The target is a peptidylprolyl isomerase from Guillardia theta.

Target sequence: MVVEDMKVGEGKTAESQDTVTMKYVGRLEDGTQFDASSRFKFTIDAGEVIKGWDRGVKGMKKGGKRKLTIPPKLGYGKRGSPPEIPPNSTLIFEVELLSIS

Starting nanobody, numbered sequentially along the chain: EVQLQASGGGFVQPGGSLRLSCAASGSISSFKFVGWFRQAPGKEREFVSAIRGSGSDTSYYADSVKGRFTISRDNSKNTVYLQMNSLRAEDTATYYCAPLKNSPGRPGSYYWGQGTQVTVSS

Computed backbone of the complex, before any changes:
Amino acid sequence: MVVEDMKVGEGKTAESQDTVTMKYVGRLEDGTQFDASSRFKFTIDAGEVIKGWDRGVKGMKKGGKRKLTIPPKLGYGKRGSPPEIPPNSTLIFEVELLSIS
Amino acid sequence: EVQLQASGGGFVQPGGSLRLSCAASGSISSFKFVGWFRQAPGKEREFVSAIRGSGSDTSYYADSVKGRFTISRDNSKNTVYLQMNSLRAEDTATYYCAPLKNSPGRPGSYYWGQGTQVTVSS
């Protein structure tokens, strides 16, 4: 899994069990966008999201931006996530941490 | 929690048609997609088709059903339909419908319900 800080945020660091609000765009390796959200809320390490997100969002600060390159084993694996994510997909997410609750 | 209930299965000869219904207890417009899946005995559950819950009628089909199956929705009835034409023995399965979550949510935690049996046999 590759984590690239595009912008380092400030203030509190997102940690396990924090509830965070995110903005994101998700793409397949070929550049095809499969999803985006201007506001998505989840709790880190609570089983709500794929493993790559739990790992990749941890350590971000408010206003920070990251590019996450998530291999299938940390994403949706052999099954994918129909209809938009095929089997064995590497996922590219650009994420921004909007707030920590 | 909105529940989805599949119905409309039955016995049909090869080449026949059936129309399945997926009735929701609440609004389907709140889901990104409503999807159809099927599972034959001894096989893994597989994706069949999906349609957006609101806005455009953007729809997806597994290669094995393209050109034979048509998905549609009626938001006023909170119901999604699967029109299955030119049925084959390989289409025999229990069919389920489920809401599809936005990424990056985890797959596969859905309550699938009983499903509806489709049997294609001479």
């Amino acid at each position: 899994m590759v984590v690239e800080d595009m912008k380092v945020g400030e203030g509190k660091t997102a940690e396990s069990q924090d509830t965070v609000t995110m903005k994101y765009v998700g793409r397949l390796e070929d550049g095809t966008q499969f999803d985006a959200s201007s506001r998505f809320k989840f709790t880190i390490d609570a089983g709500e999201v794929i493993k790559g997100w739990d790992r990749g969002v941890k350590g971000m600060k408010k206003g920070g931006k990251r590019k996450l390159t998530i291999p299938p084993k940390l994403g949706y694996g052999k099954r994918g996530s129909p209809p938009e994510i095929p089997p064995n997909s590497t996922l590219i997410f650009e994420v921004e941490l909007l707030s920590i609750s | 929690e909105v529940q989805l209930q599949a119905s409309g299965g039955g016995f049909v000869q090869p080449g026949g048609s059936l129309r399945l219904s997926c009735a929701a207890s609440g609004s389907i417009s709140s889901f990104k997609f409503v999807g159809w899946f099927r599972q034959a005995p001894g096989k893994e559950r597989e994706f069949v088709s999906a349609i957006r819950g609101s806005g455009s009628d953007t729809s997806y089909y597994a290669d094995s059903v393209k050109g034979r199956f048509t998905i549609s929705r009626d938001n006023s009835k909170n119901t999604v339909y699967l029109q299955m034409n030119s049925l084959r023995a390989e289409d025999t399965a229990t069919y389920y419908c489920a809401p599809l979550k936005n990424s990056p949510g985890r797959p596969g935690s859905y309550y699938w319900g009983q499903g509806t049996q489709v049997t294609v046999s001479s």

All structures, and all judgments of whether a change raises, lowers or preserves binding, are computed rather than measured.

## Step 1: Phe33 and Ser103

Changing the binder's phenylalanine 33 to leucine and serine 103 to aspartate gives lower predicted affinity. In the baseline, the best design so far, Phe33 in CDR1 rests against target Pro83 and Glu84, while Ser103 in CDR3 touches target Phe34 and hydrogen-bonds through its backbone to Tyr24 and Asp35. The variant cannot be placed reliably. Leucine offers less flat surface, and aspartate may repel target Asp35; either could be responsible.

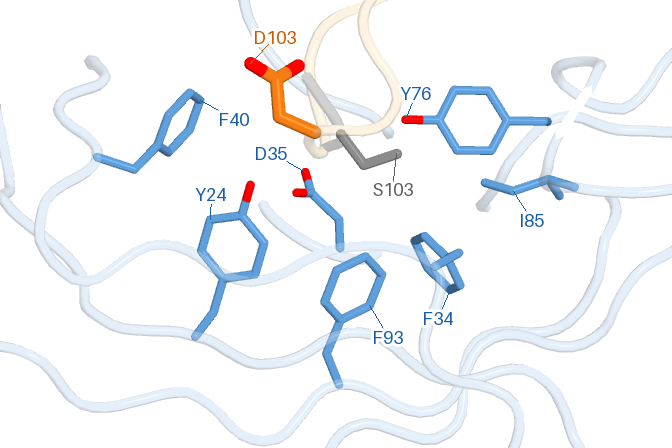
Serine 103 to aspartate near target Tyr24, Phe34 and Asp35, with the old side chain gray, the new one orange and target residues blue. Throughout, dashed lines are the polar contacts of just the one model drawn; the discussion ignores those that don't recur across predictions.

## Step 2: Ser103 and Arg106

With serine 103 to glycine and arginine 106 to alanine, both in CDR3, predicted binding is about the same. Gly103 keeps the backbone bond to target Asp35 but loses Tyr24 and Phe34. Ala106 gives up target Gly47 while retaining the Val49 contact and a backbone-to-backbone bond with Glu48. The binder's Pro104 also loses its bond to target Tyr76. Main-chain bonds may matter more than side chains at the substituted positions. The baseline stays.

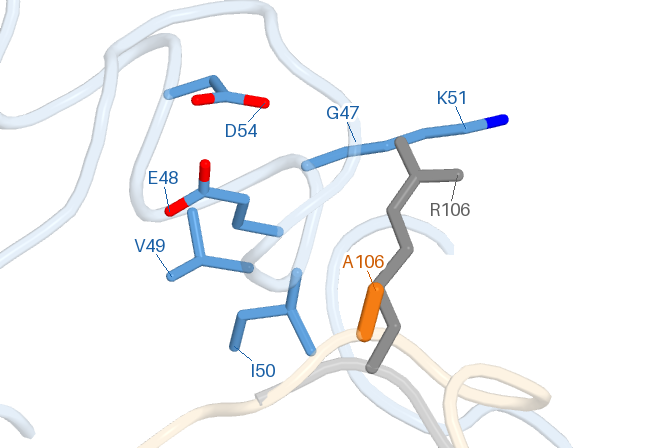
Arginine 106 to alanine beside target Gly47, Glu48 and Val49.

## Step 3: Pro104 and Arg106

The pairing of proline 104 to arginine with arginine 106 to leucine is disfavored by the calculation. Baseline Pro104 sits in a pocket formed by target Tyr24, Phe40, Val49, Trp53 and Phe93, with backbone bonds to Ile50 and Tyr76. The variant has no dependable binding geometry. A long, charged side chain in this hydrophobic pocket is the likelier problem, since position 106 accepted alanine.

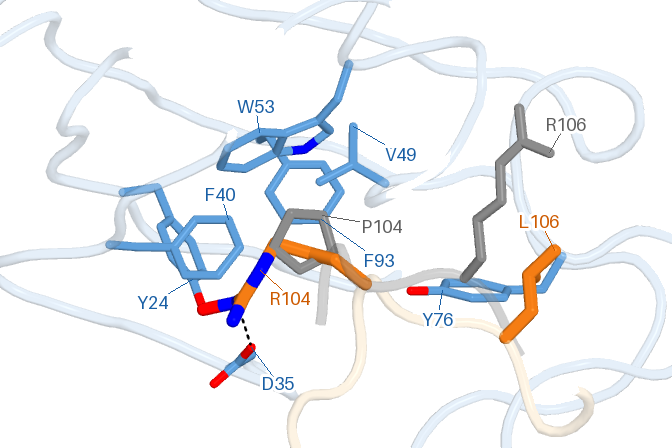
Proline 104 to arginine and arginine 106 to leucine, with target Tyr24, Phe40, Val49 and Trp53.

## Step 4: Ser103 and Pro104

Serine 103 to lysine plus proline 104 to methionine makes a far poorer predicted binder, whose position on the target is uncertain. Methionine is hydrophobic but lacks proline's compact ring and backbone restraint. Lysine might pair with target Asp35, yet could also crowd the backbone bonds that serine makes there.

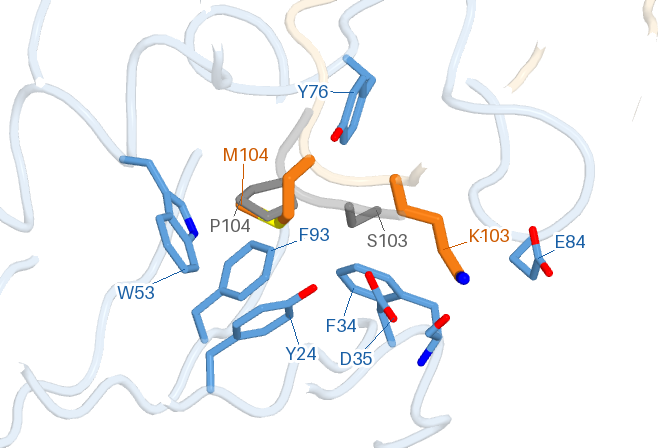
Proline 104 to methionine and serine 103 to lysine near target Tyr24, Asp35 and Trp53.

## Step 5: Phe33 and Leu100

Predicted binding is much weaker after phenylalanine 33 to histidine and leucine 100 to glutamate. The original residues lie by the target's Pro82–Glu84 loop, which Leu100 of CDR3 only grazes. No convincing complex emerges. More polar side chains may suit these prolines poorly, and glutamate brings negative charge toward target Glu84.

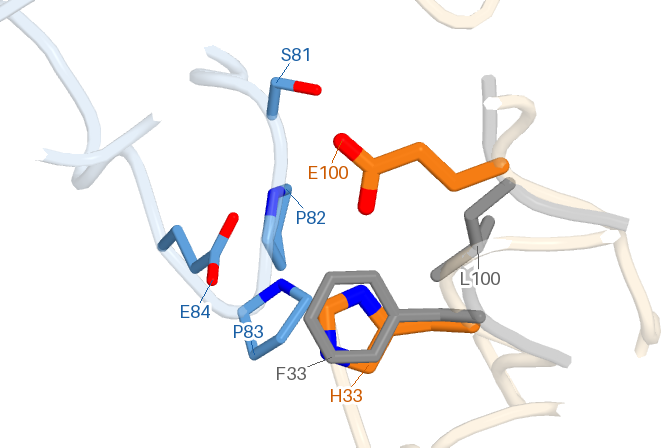
Phenylalanine 33 to histidine and leucine 100 to glutamate by target Pro82, Pro83 and Glu84.

## Step 6: Arg106

On its own, arginine 106 to glycine is predicted to be harmless. The residue's contacts with target Gly47, Glu48 and Val49 give way to faint ones with Glu48, Val49, Ile50 and Tyr76, and the binder's Pro104 loses target Tyr76 and Phe93. The arginine appears dispensable in this design, but with no gain the baseline stands.

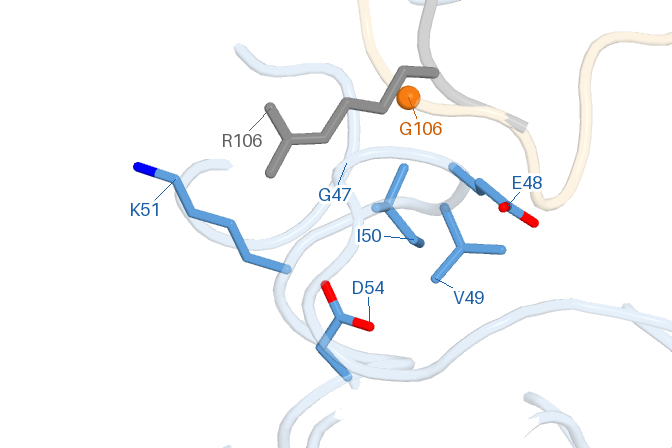
Arginine 106 to glycine alongside target Gly47, Glu48, Val49 and Ile50.

## Step 7: Gly105

Substituting glycine 105 to leucine in CDR3 leaves predicted affinity essentially unchanged. Leu105 preserves glycine's backbone bond to target Tyr76 and adds contact with Phe40, while the binder's Pro104 again loses target Tyr76 and Phe93. There seems to be room for a side chain here, with gains and losses perhaps cancelling. Leucine is not carried forward.

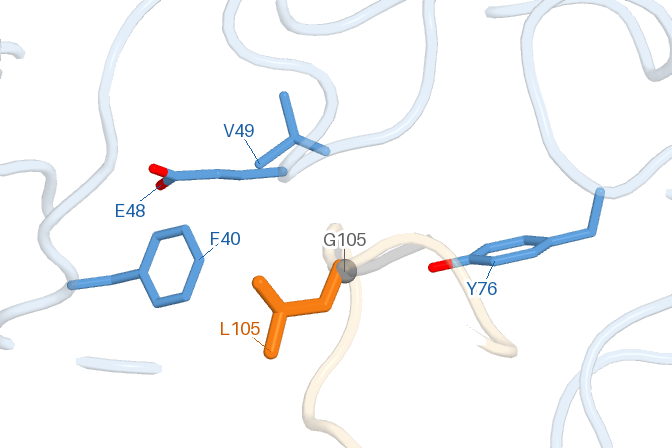
Glycine 105 to leucine near target Phe40 and Tyr76.

## Step 8: Pro104 and Gly105

Together, proline 104 to phenylalanine and glycine 105 to tryptophan are predicted to be harmful. The pocket contacts and Tyr76 bonds of the original pair cannot be confirmed, because the variant's placement is unreliable. Adjacent large rings may be more than this turn can fit into the target.

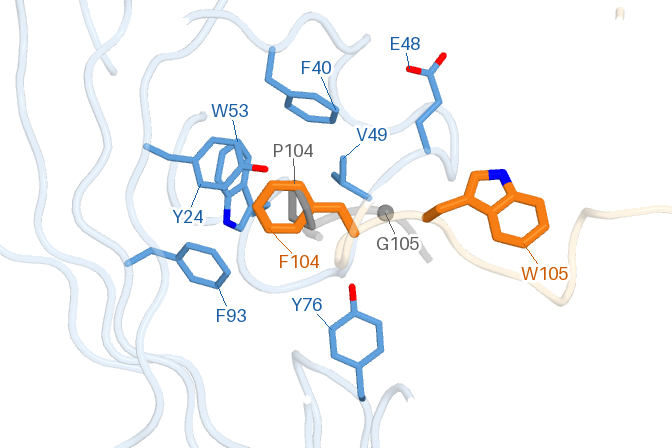
Proline 104 to phenylalanine and glycine 105 to tryptophan amid target Tyr24, Phe40, Trp53 and Tyr76.

## Step 9: Phe33 and Pro104

Combining phenylalanine 33 to tryptophan with proline 104 to lysine makes predicted affinity much lower and leaves the binding mode unresolved. Lysine would bury a charge among the aromatic rings that surround proline, and tryptophan may overfill the space by target Pro83. Their effects cannot be separated.

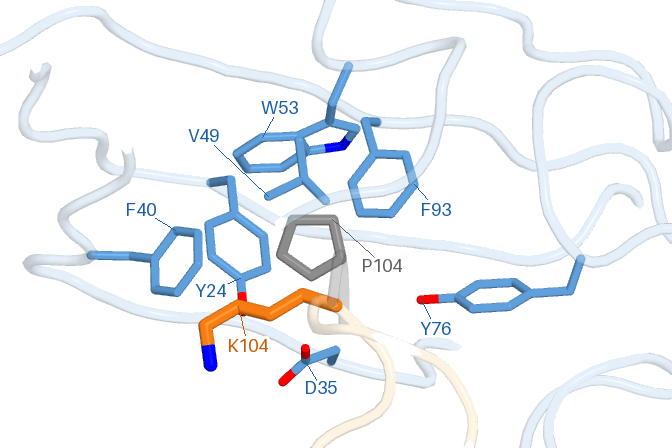
Proline 104 to lysine among target Tyr24, Phe40, Trp53 and Phe93.

## Step 10: Ala50 and Leu100

The calculation strongly disfavors alanine 50 to glycine with leucine 100 to proline. Ala50 in CDR2 touches target Pro83, and Leu100 brushes Pro82 and Pro83; the variant yields no trustworthy complex. Such modest contacts hardly explain so large a drop. Glycine could loosen the nanobody's strand, or proline could redirect CDR3.

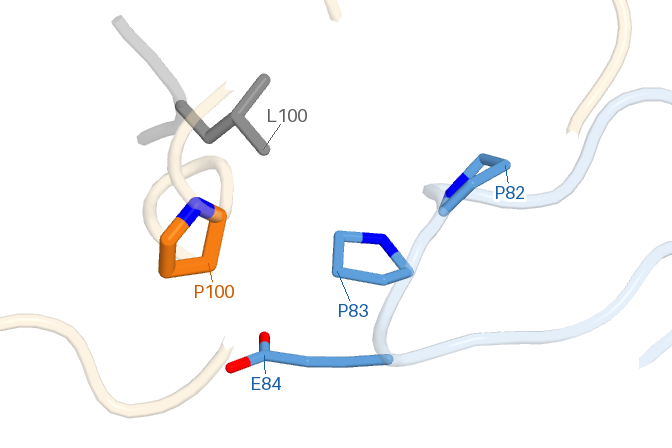
Leucine 100 to proline near target Pro82, Pro83 and Glu84.

## Step 11: Pro104

The single substitution proline 104 to tryptophan gives weaker predicted binding and no well-defined fit. This isolates the pocket position: the aromatic lining that surrounds proline does not simply reward a larger hydrophobic group. Proline's size and backbone shape probably both matter.

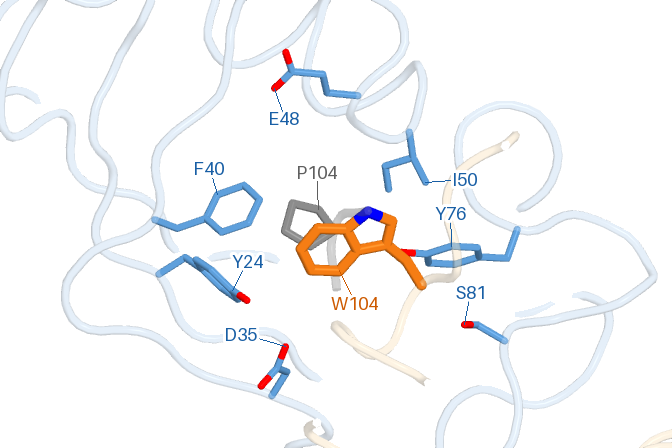
Proline 104 to tryptophan, laid onto the earlier design's pose, with target Tyr24, Phe40, Ile50 and Tyr76.

## Step 12: Ser103 and Pro104

With serine 103 to isoleucine and proline 104 to histidine, the nanobody is a poorer predicted binder and its docking is uncertain. Branched isoleucine may hinder the backbone bonds to target Tyr24 and Asp35, while histidine puts a polar ring where proline meets hydrophobic walls.

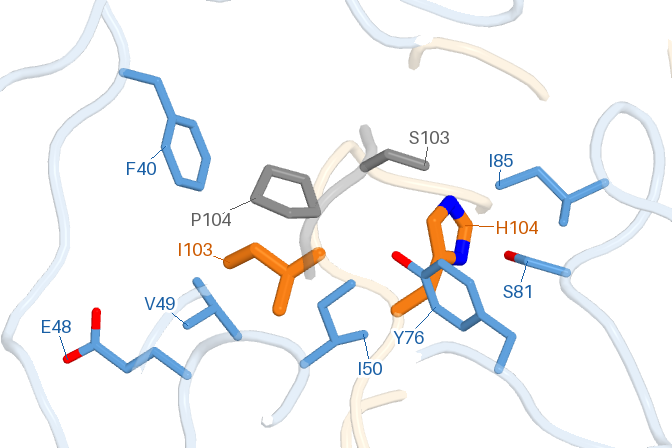
Proline 104 to histidine and serine 103 to isoleucine, laid onto the earlier design's pose, near target Phe40, Val49 and Tyr76.

## Step 13: Gly105

Changing glycine 105 to phenylalanine gives higher predicted affinity. Phe105 keeps the backbone bond to target Tyr76 and lies against Phe40 and Glu48. The binder's Asn102 now reaches target Phe40, and Ser103 exchanges its Tyr24 bond for one to Tyr76 and bonds further with Asp35. Pro104 loses target Tyr76 and Phe93, as it did with leucine next door, so the ring's broader coverage of the pocket rim may make the difference. This variant becomes the baseline.

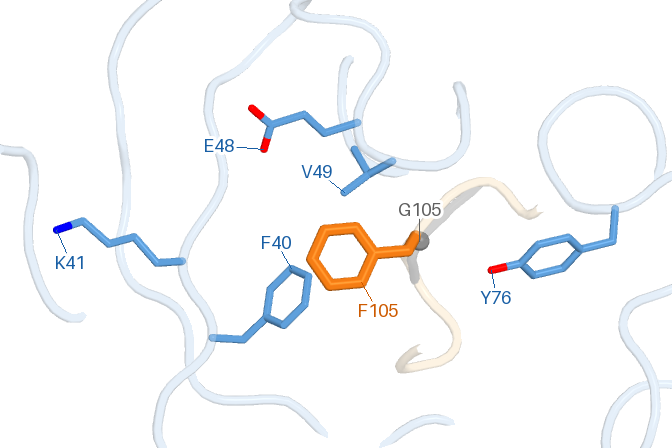
Glycine 105 to phenylalanine with target Phe40, Glu48 and Tyr76.

## Step 14: Ala50 and Phe105

Alanine 50 to isoleucine with phenylalanine 105 to lysine is predicted to be very harmful, and no reliable arrangement is found. Lysine removes the ring lying against target Phe40, although it could in principle pair with Glu48. Isoleucine may crowd target Pro83, where alanine fits.

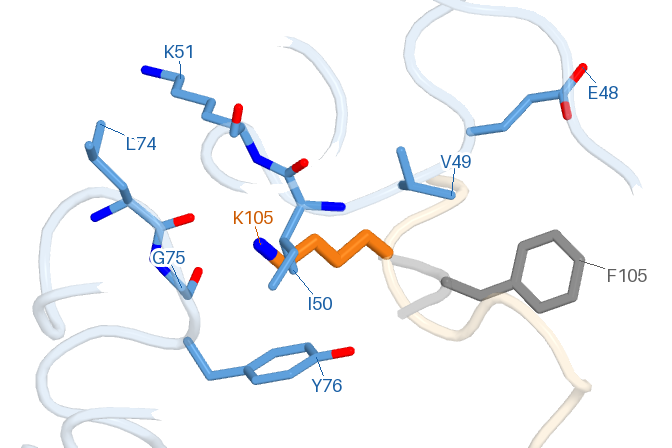
Phenylalanine 105 to lysine, laid onto the earlier design's pose, near target Glu48, Val49 and Tyr76.

## Step 15: Asn102 and Pro107

Predicted binding is stronger with asparagine 102 to serine and proline 107 to glutamine, both in CDR3. Position 102 leaves target Phe40 and only skims Tyr24, Asp35 and Tyr76. Position 107 trades contact with target Tyr76 for a hydrogen bond to Ser81. The binder's Ser103 regains its bond to target Tyr24, loses some contact with Asp35 and touches Tyr76 without bonding to it, while Arg106 forms a salt bridge with target Asp54. The loop may settle more comfortably, though neither substitution can be credited alone. Both enter the baseline.

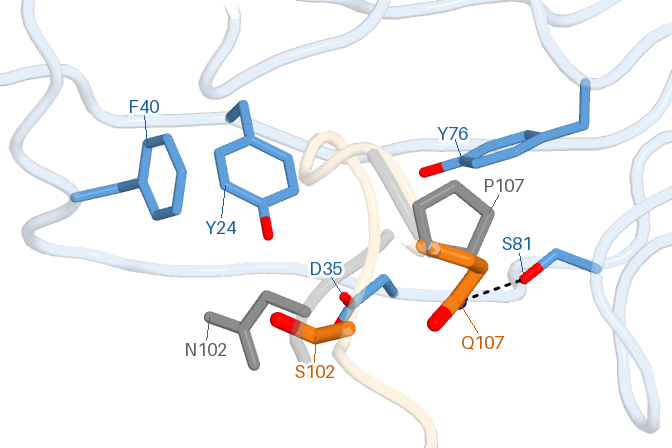
Asparagine 102 to serine and proline 107 to glutamine with target Tyr24, Asp35, Phe40, Tyr76 and Ser81.

## Step 16: Ser103 and Ser109

Serine 103 to glycine together with serine 109 to tyrosine is favored by the calculation. Gly103 holds the backbone bonds to target Tyr24 and Asp35 but gives up Phe34, Tyr76 and serine's side-chain bond to Asp35, a partner that the binder's Ser102 now takes. Ser109 in CDR3 had no consistent partner, whereas the longer tyrosine hydrogen-bonds to the backbone of target Pro82. The binder's Arg52 gains a salt bridge with target Glu84, Pro104 recovers Phe93, and Gln107 loses Ser81. Tyrosine's reach and glycine's flexibility could both contribute, and the pair joins the baseline.

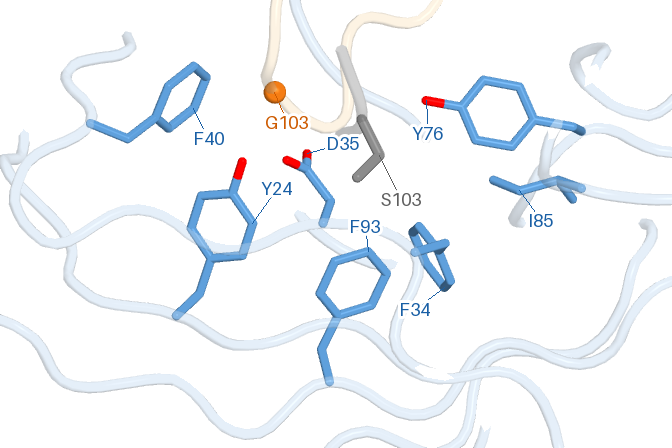
Serine 103 to glycine near target Tyr24, Phe34, Asp35 and Tyr76.

## Step 17: Ala50 and Pro104

Predicted affinity is far lower for alanine 50 to methionine plus proline 104 to phenylalanine. The model cannot settle on a bound position. Both substitutions add bulk where a small residue fits, against target Pro83 and inside the aromatic pocket, so crowding is plausible at either site.

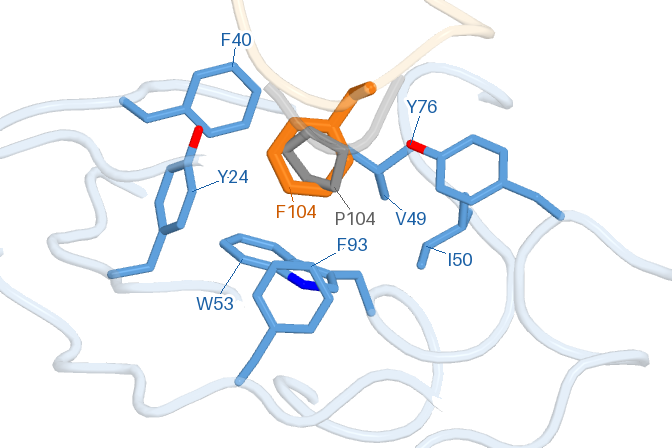
Proline 104 to phenylalanine among target Tyr24, Phe40, Val49, Trp53 and Phe93.

## What the predictions favor

The best design comes from step 16 and carries Ser102, Gly103, Phe105, Gln107 and Tyr109. It is a far better predicted binder than the start, with a confidently modelled interface.

Final sequence: EVQLQASGGGFVQPGGSLRLSCAASGSISSFKFVGWFRQAPGKEREFVSAIRGSGSDTSYYADSVKGRFTISRDNSKNTVYLQMNSLRAEDTATYYCAPLKSGPFRQGYYYWGQGTQVTVSS

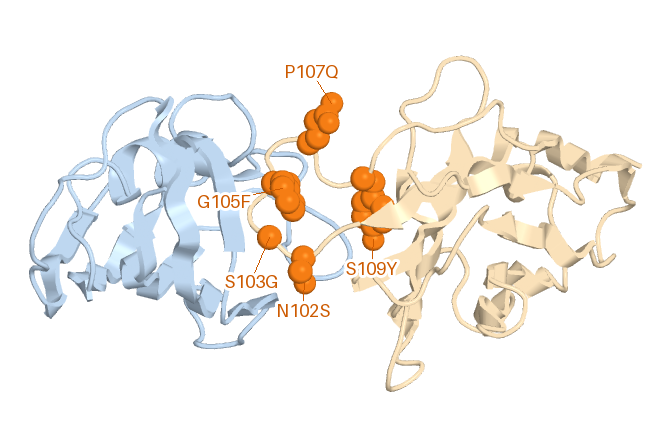
The whole final complex, with the target pale blue, the binder pale orange and side chains that differ from the start as orange spheres.

The predictions favor a CDR3 turn that seats Pro104 among target Tyr24, Phe40, Val49, Trp53 and Phe93, with its backbone bonded to Ile50. Every variant replacing this proline is disfavored, though only tryptophan was tried alone. Small residues at 102 and 103 suit hydrogen bonding with target Asp35 and Tyr24, and phenylalanine at 105 covers target Phe40 while its backbone holds Tyr76. Position 106 is more forgiving, although the final arginine pairs with target Asp54.

A second patch surrounds target Pro82 and Pro83 with the binder's Phe33, Phe37, Phe47, Ala50 and Tyr60, while Tyr109 supplies a hydrogen bond. Complementary charges border the site: binder Lys32 meets target Asp35 and Glu84, binder Arg52 meets Glu84, and binder Glu44 meets Arg79.

The calculations argue chiefly against bulk or charge at 104. Larger residues at 103, lysine at 105 and replacements of Phe33, Ala50 or Leu100 also look risky, but that evidence comes only from paired substitutions.